# Mutating an antibody against a choice-of-anchor D domain

The target is a choice-of-anchor D domain-containing protein from *Caldicellulosiruptor morganii*.

Target sequence: MKSFRHNQHKQKNVNFGTVSIGNTYKKTITISNSGSANLKISAATIGGTDTDEFSFEANKVINKILKPKEKISFNVILKPKTRGTKSAYITITSNDINKKSKITLSAKVK

Starting antibody Fv, with heavy and light chains each numbered sequentially: VH: DVKLVESGGGLVKLGGSLKLSCAASGFIYVYPYMSWVRQTPEKRLELVAVINTALDETYYPDTVKGRFTISRDNAQNTLYLQMSSLKSEDTALYYCARIPPGGGKLANYWGQGTTLTVSS VL: DVVMTQTPLSLPVSLGDQASISCRSSQSLLHSGRNTYVHWYLQKPGQSPKLLIYKVSLRVSGVPDRFSGSGSGTDFTLKISRVEAEDLGVYFCSQALEYPETFGGGTKLEIK

A model of the two together, with the target as the first chain:
Amino acid sequence: MKSFRHNQHKQKNVNFGTVSIGNTYKKTITISNSGSANLKISAATIGGTDTDEFSFEANKVINKILKPKEKISFNVILKPKTRGTKSAYITITSNDINKKSKITLSAKVK
Amino acid sequence: DVKLVESGGGLVKLGGSLKLSCAASGFIYVYPYMSWVRQTPEKRLELVAVINTALDETYYPDTVKGRFTISRDNAQNTLYLQMSSLKSEDTALYYCARIPPGGGKLANYWGQGTTLTVSS
Amino acid sequence: DVVMTQTPLSLPVSLGDQASISCRSSQSLLHSGRNTYVHWYLQKPGQSPKLLIYKVSLRVSGVPDRFSGSGSGTDFTLKISRVEAEDLGVYFCSQALEYPETFGGGTKLEIK
Repeated sequence: MKSFRHNQHKQKNVNFGTVSIGNTYKKTITISNSGSANLKISAATIGGTDTDEFSFEANKVINKILKPKEKISFNVILKPKTRGTKSAYITITSNDINKKSKITLSAKVK
Repeated sequence: DVKLVESGGGLVKLGGSLKLSCAASGFIYVYPYMSWVRQTPEKRLELVAVINTALDETYYPDTVKGRFTISRDNAQNTLYLQMSSLKSEDTALYYCARIPPGGGKLANYWGQGTTLTVSS
Repeated sequence: DVVMTQTPLSLPVSLGDQASISCRSSQSLLHSGRNTYVHWYLQKPGQSPKLLIYKVSLRVSGVPDRFSGSGSGTDFTLKISRVEAEDLGVYFCSQALEYPETFGGGTKLEIK
């Protein structure tokens, strides 16, 4: 059985900082395959309490196959609707040895 | 479009068991929450189970904890609610729905419901 | 669990009337993260509930602007400025701030 790896270490937490209603904010997440075999991403989901204010480019990541040392990037978008502390998370499911990886999303909306 | 169709309801005696099914089609799997909500004869709505398929986590309110189990099959097209030790207060119309934590606009997919009647 | 109390239980109207539905929570919903996760659903006869308003005042796409929501803390209100026949049914408020999500007992909007 082959081991696959991807490196999401630098993008474990995506913090938009303090933001305002009426604007749209973007941050880019990069997934890379640091392993020796193909990395297949089978699912990408968004969960948590504020998923209605965050979105992401799911079509750029779901079902992608990354050869060793390949990278893909996708945007996470925050469009604030109400004031307060916002949190969500993206879960990436793959054939990596750690089958699920989590990217925390946060913001404070003034 | 997402479509949710419940089945498996019926008449069951006190203390009995029943398994409900929910067939999902067109489901956008980016949002991994699926739920069972029941509507009592008095028309009250009550959340009875949630599964987060991305994290393999479940939630049950105390009223059903230990008696109800939410699950899905490996094909990800069918949601189940296994009910046991049924009580008269479990009589309700059972909806399959998507209700994430915090609710909001993502909680707008409900089936048509299937009826459970628990007789004494 | 947070109890959501709706009033009135029945609201008879004539078409074109303004309607107002109250929802009160058993505890303040203001203090948890500054977000207020209070939602409003309409259940038309023979149908499942449909979300109209979320986070107190935000309309779901396609919901007419004659529907408006307001409130804070423990007191929340849904208003319909001019009732139409398609608005008849049972309205439920809910809170999703404290797990589990809980629903009000419903308000039946019906013709006099």

Every structure and binding outcome here comes from computation rather than experiment.

## Step 1: heavy M34->L + T53->I + A107->G

Q: Only variants predicted to bind better are worth keeping. Does heavy M34->L + T53->I + A107->G qualify?

A: It doesn't; predicted binding falls sharply, and the starting design stays. Heavy T53 in CDR-H2 only grazes target K100, while heavy M34 in CDR-H1 and A107 in CDR-H3 make no lasting target contact. The variant cannot be placed reliably on the target, which these sparse contacts do not explain.

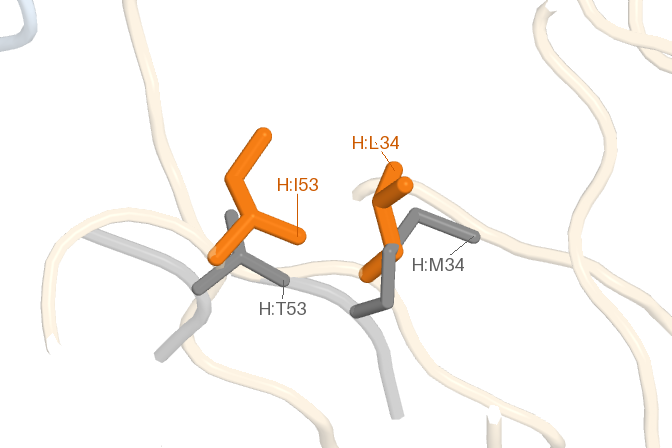
Heavy T53->I and M34->L, with old side chains gray, new ones orange and target residues blue when close enough to draw, as none is here. Each close-up shows one of several predicted models, with close polar atoms joined by dashes; the description keeps to bonds found in a majority of the models.

## Step 2: heavy A107->G

Q: What does heavy A107->G alone do to predicted binding?

A: It weakens it, so the starting design stays. Neither residue holds a contact with the target. Glycine allows more backbone freedom and may loosen CDR-H3 in this setting, but that is an inference.

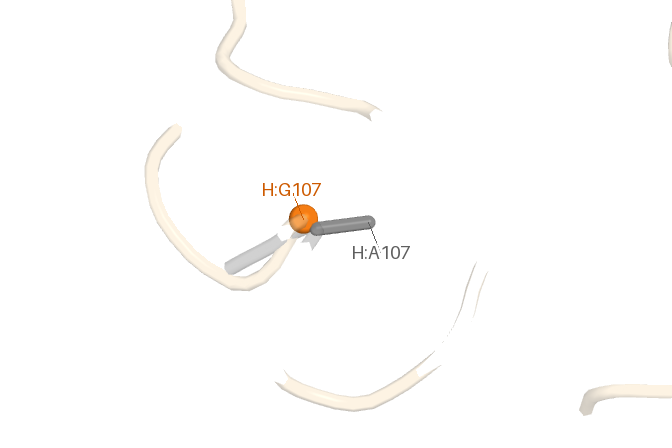
Heavy A107->G, with no target residue near enough to draw.

## Step 3: heavy T53->I + L106->K + light A96->V

Q: In what direction, if any, would heavy T53->I + L106->K + light A96->V move predicted binding?

A: Upward, and this becomes the best design so far. Heavy I53 grazes target K100 as threonine did. In CDR-H3, heavy K106 gives up leucine's packing against target T51, and light position 96 in CDR-L3 has no steady contact before or after.

Elsewhere, light N35 gains a hydrogen bond to the target R83 backbone and light Y54 settles against target D52, while heavy Y33 loses its packing on target G47. The loops may be seating differently, though no single mutation can take the credit.

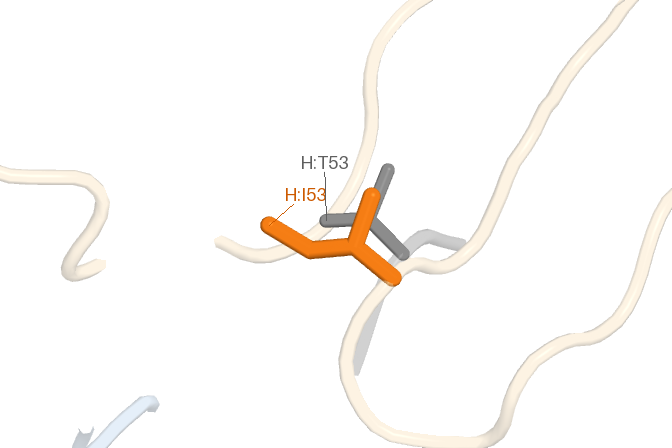
Heavy T53->I, with no target residue close enough to show.

## Step 4: heavy N52->E + A54->Q + P101->Y

Q: Does heavy N52->E + A54->Q + P101->Y qualify as a predicted improvement?

A: It doesn't; modelled binding goes down, and the step 3 design stays. In CDR-H2, heavy E52 keeps asparagine's hydrogen bond to target Y89. Heavy Q54 retains alanine's packing on target T45 and T91 and its backbone bond to K100, adding hydrogen bonds to T45, T93 and the T91 backbone. Heavy Y33 regains target G47.

In CDR-H3, however, heavy P101 rests against target T49, whereas tyrosine only brushes G48 and T49. Losing proline's rigidity or partly burying glutamate's charge could outweigh the gains. Extra hydrogen bonds do not guarantee a better design.

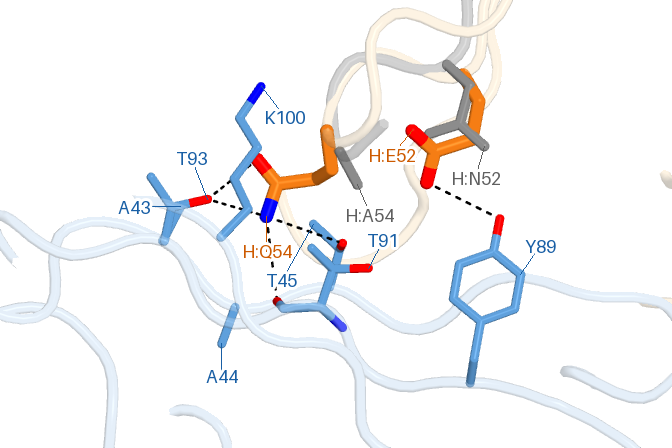
Heavy A54->Q and N52->E beside target residues including T45, Y89, T91, T93 and K100.

## Step 5: heavy P100->F + light N35->W + Y37->R

Q: What is heavy P100->F + light N35->W + Y37->R expected to do to binding?

A: It weakens predicted binding greatly and is dropped. In CDR-L1, light N35 hydrogen-bonds to target T82, K86 and the R83 backbone; tryptophan merely lies against T82. Light R37 keeps tyrosine's packing on target T49, adds a bond to its backbone, and replaces the hydrogen bond to D50 with a salt bridge.

Heavy position 100 in CDR-H3 skims target T51 either way, and heavy Y31 loses its packing there. Losing the small asparagine's polar network is a plausible cause, although it is not tested alone.

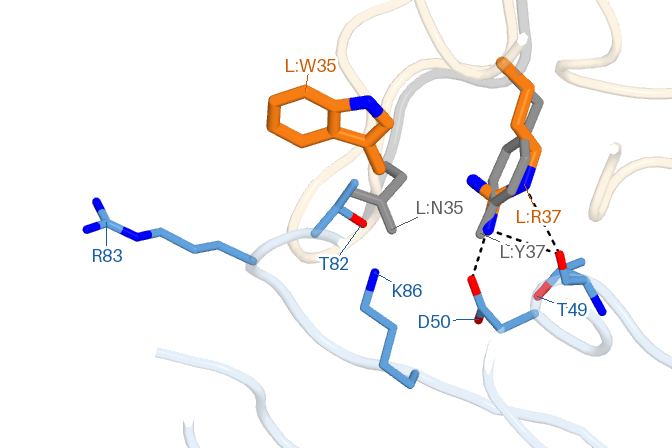
Light N35->W and Y37->R with target T49, D50, T82, R83 and K86.

## Step 6: heavy L55->G

Q: Which way, if at all, would heavy L55->G move predicted binding?

A: Steeply downward, so the step 3 design stays. Heavy L55 in CDR-H2 packs against target Y89, and with glycine no dependable binding pose emerges. The leucine probably supplies important hydrophobic contact with the ring, and glycine may also slacken the loop.

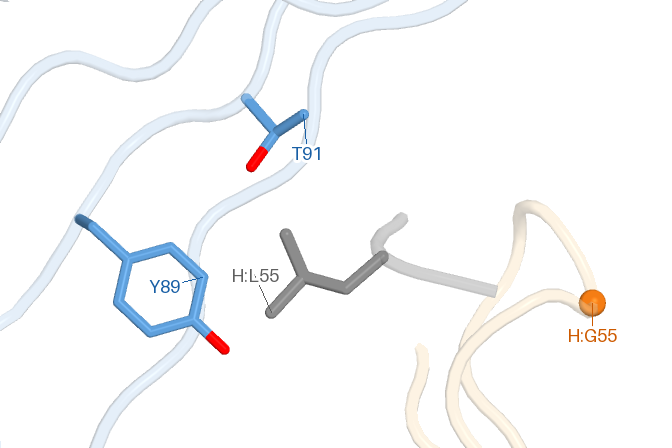
Heavy L55->G, laid onto the earlier design's pose, near target Y89 and T91.

## Step 7: heavy D56->N

Q: If a variant must improve predicted binding to be kept, does heavy D56->N qualify?

A: It doesn't; computed binding is about flat, and the step 3 design stays. Heavy D56 in CDR-H2 only just reaches target K100, and asparagine makes no lasting contact. The negative charge seems to contribute little in this design.

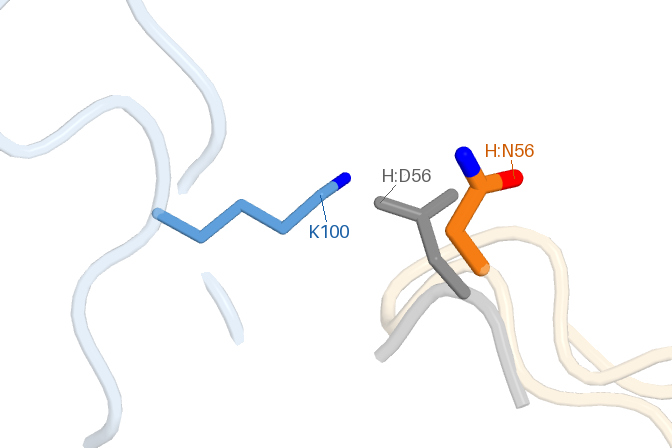
Heavy D56->N beside target K100.

## Step 8: heavy M34->L

Q: What does heavy M34->L alone do to predicted binding?

A: It strengthens it, and the mutation joins the best design so far. Neither side chain holds a target contact, but neighboring heavy Y33 recovers its packing on target G47. Position 34 usually points into the antibody core, so leucine may help position CDR-H1 from beneath. Its presence in step 1 shows how a group can hide a useful mutation.

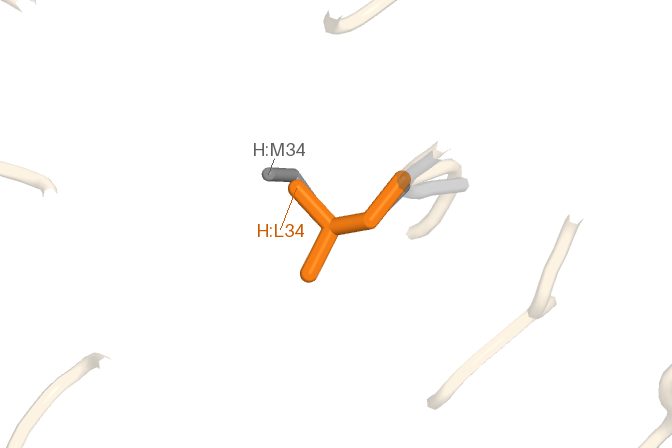
Heavy M34->L, with no target residue within drawing range.

## Step 9: heavy P32->L + I53->V + light G33->N

Q: In what direction, if any, would heavy P32->L + I53->V + light G33->N shift predicted binding?

A: Far downward, and the step 8 design stays. Beforehand, heavy P32 in CDR-H1 packs against target T45 and G47, and the heavy I53 backbone hydrogen-bonds to target K100. Light G33 in CDR-L1 forms a backbone-to-backbone bond with target T85.

The variant has no trustworthy pose. Proline and glycine both favor distinctive backbone shapes, so replacing either could spoil a close fit, but the effects cannot be separated.

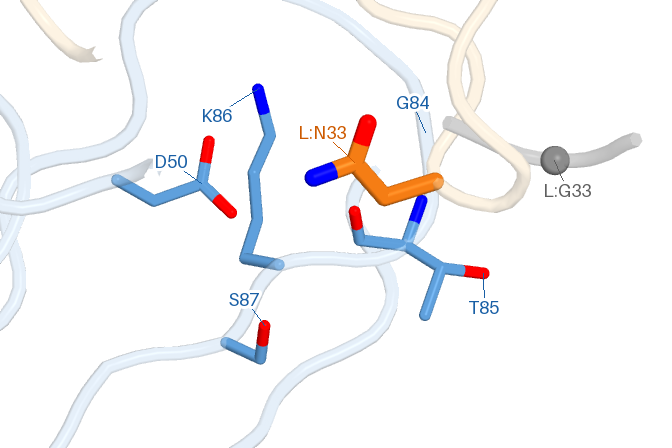
Light G33->N, laid onto the earlier design's pose, with target D50, G84, T85, K86 and S87.

## Step 10: heavy K105->E

Q: Does heavy K105->E make the cut as a predicted improvement?

A: It doesn't; modelled binding is essentially level, so the step 8 design stays. This CDR-H3 position has no steady target contact with either residue, which may be why reversing its charge matters so little.

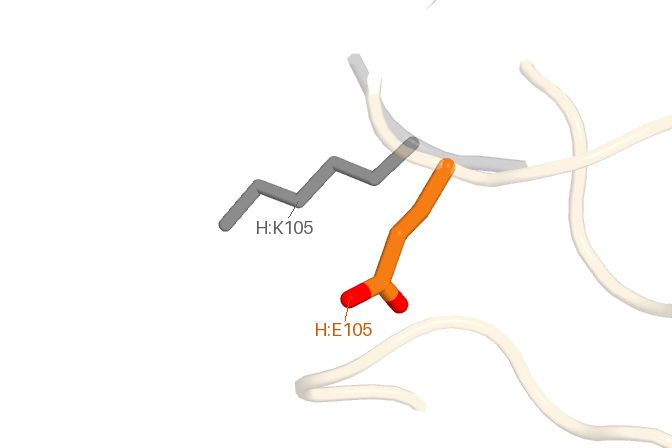
Heavy K105->E, with no target residue near enough to show.

## Step 11: light Y54->D + K55->H + L58->Y

Q: What does light Y54->D + K55->H + L58->Y do to predicted binding?

A: It weakens it severely and is discarded. Light Y54, a framework residue, lies against target D52 and hydrogen-bonds to K81. In CDR-L2, light K55 forms salt bridges with target D52 and E53, despite the like-charged K86 nearby, and light L58 packs against target K81 and T82.

The variant yields no reliable pose. Charge offers a likely explanation: aspartate brings a negative charge toward an acidic patch, while mostly neutral histidine is a poor substitute for lysine.

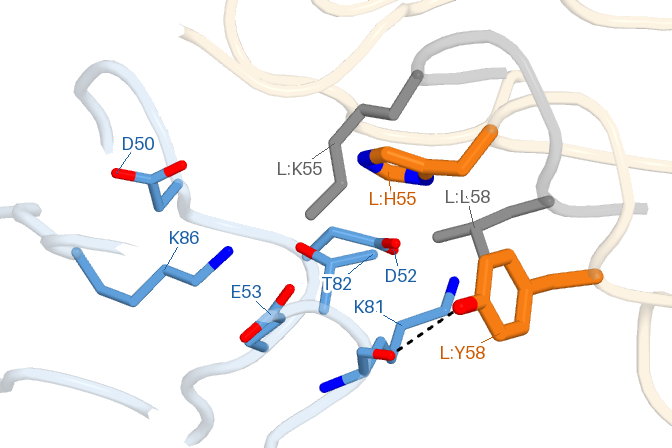
Light K55->H and L58->Y with target D50, D52, E53, K81, T82 and K86.

## Step 12: heavy A107->G

Q: Which way, if at all, would heavy A107->G move the step 8 design's predicted binding?

A: Downward, so that design stays. The position again has no steady target contact. Yet heavy Y31 loses its packing on target I46, and light Y54 and L58 lose their hydrogen bond and packing, respectively, with target K81. Losses on both chains suggest a shift in how the antibody sits.

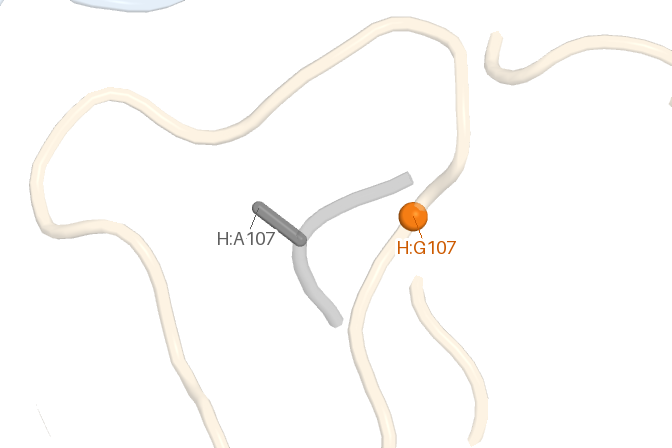
Heavy A107->G, with the old binder laid onto the new pose and no target residue close enough to draw.

## Step 13: heavy P32->N + P101->N + light Y54->R

Q: Does heavy P32->N + P101->N + light Y54->R qualify as a gain in predicted binding?

A: It doesn't; computed binding drops steeply, and the step 8 design stays. Before the change, heavy P32 rests against target T45 and G47, heavy P101 brushes target G48, and light Y54 engages target D52 and K81. Afterward, no convincing pose remains.

Removing the prolines may loosen their loops, and arginine could repel target K81 even while attracting D52. Each position also appears in an earlier weaker variant, but never alone.

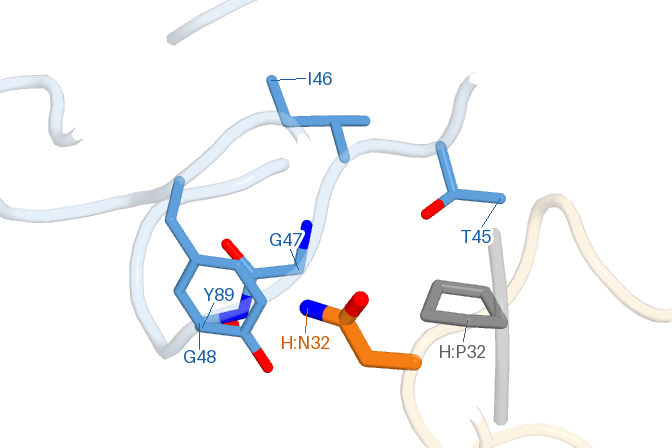
Heavy P32->N, laid onto the earlier design's pose, with target T45, I46, G47, G48 and Y89.

## Step 14: heavy A107->G + N108->H + light Y99->L

Q: What does heavy A107->G + N108->H + light Y99->L do to predicted binding?

A: It strengthens it, and all three mutations are kept. None of these CDR-H3 and CDR-L3 positions holds a target contact before or after. Elsewhere, heavy P32 gains packing on target I46 and light R34 hydrogen-bonds to target T49, although heavy R72 approaches the like-charged target K100.

Since heavy A107->G alone is unfavorable, its partners may accommodate the glycine or simply outweigh its cost. The contacts do not settle which.

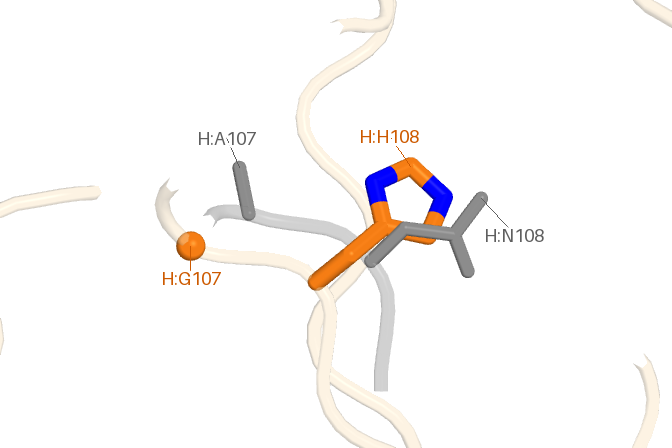
Heavy A107->G and N108->H, with no target residue near enough to draw.

## The resulting design

The step 14 design is the best overall, with a confidently modelled interface and far better predicted binding than the start. It carries heavy M34->L + T53->I + L106->K + A107->G + N108->H and light A96->V + Y99->L.

Final sequence: VH: DVKLVESGGGLVKLGGSLKLSCAASGFIYVYPYLSWVRQTPEKRLELVAVINIALDETYYPDTVKGRFTISRDNAQNTLYLQMSSLKSEDTALYYCARIPPGGGKKGHYWGQGTTLTVSS VL: DVVMTQTPLSLPVSLGDQASISCRSSQSLLHSGRNTYVHWYLQKPGQSPKLLIYKVSLRVSGVPDRFSGSGSGTDFTLKISRVEAEDLGVYFCSQVLELPETFGGGTKLEIK

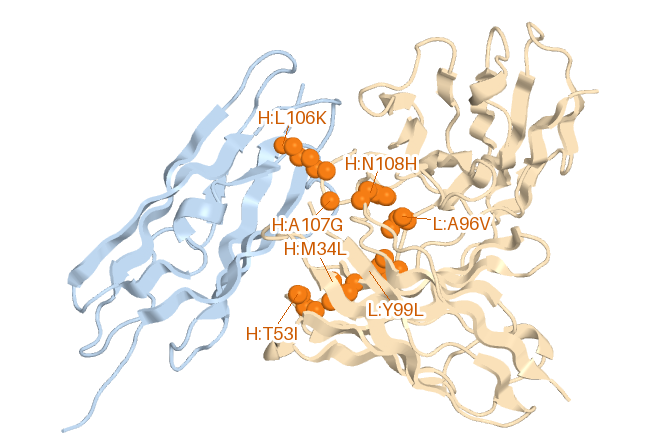
The whole final complex, with the target pale blue, the binder pale orange and side chains that differ from the start as orange spheres.

## What this target wants from a binder

Along target T45 to G48, the predictions favor a snug CDR-H1: heavy V30 bonding backbone to backbone with target I46, and heavy Y31, P32 and Y33 packing with their rings. Target Y89 suits hydrogen-bonding partners at heavy Y33 and N52, plus a hydrophobic side chain at heavy L55, the contact best supported by a single mutation.

On the light chain, they favor G33 against the target T85 backbone, a small polar N35 among target T82, R83 and K86, and Y37 hydrogen-bonding to target T49 and D50. Target D52 and E53 suit the positive light K55, flanked by aromatic Y54 and hydrophobic L58, which reach target K81.

The predictions argue against glycine at heavy 55, or at heavy 107 on its own. With less certainty, because the mutations come in groups, they disfavor replacing the heavy-chain loop prolines, putting bulk at light 35, or making CDR-L2 more acidic. They favor preserving the main contacts and tuning supporting positions such as heavy 34, where leucine helps without a direct contact of its own.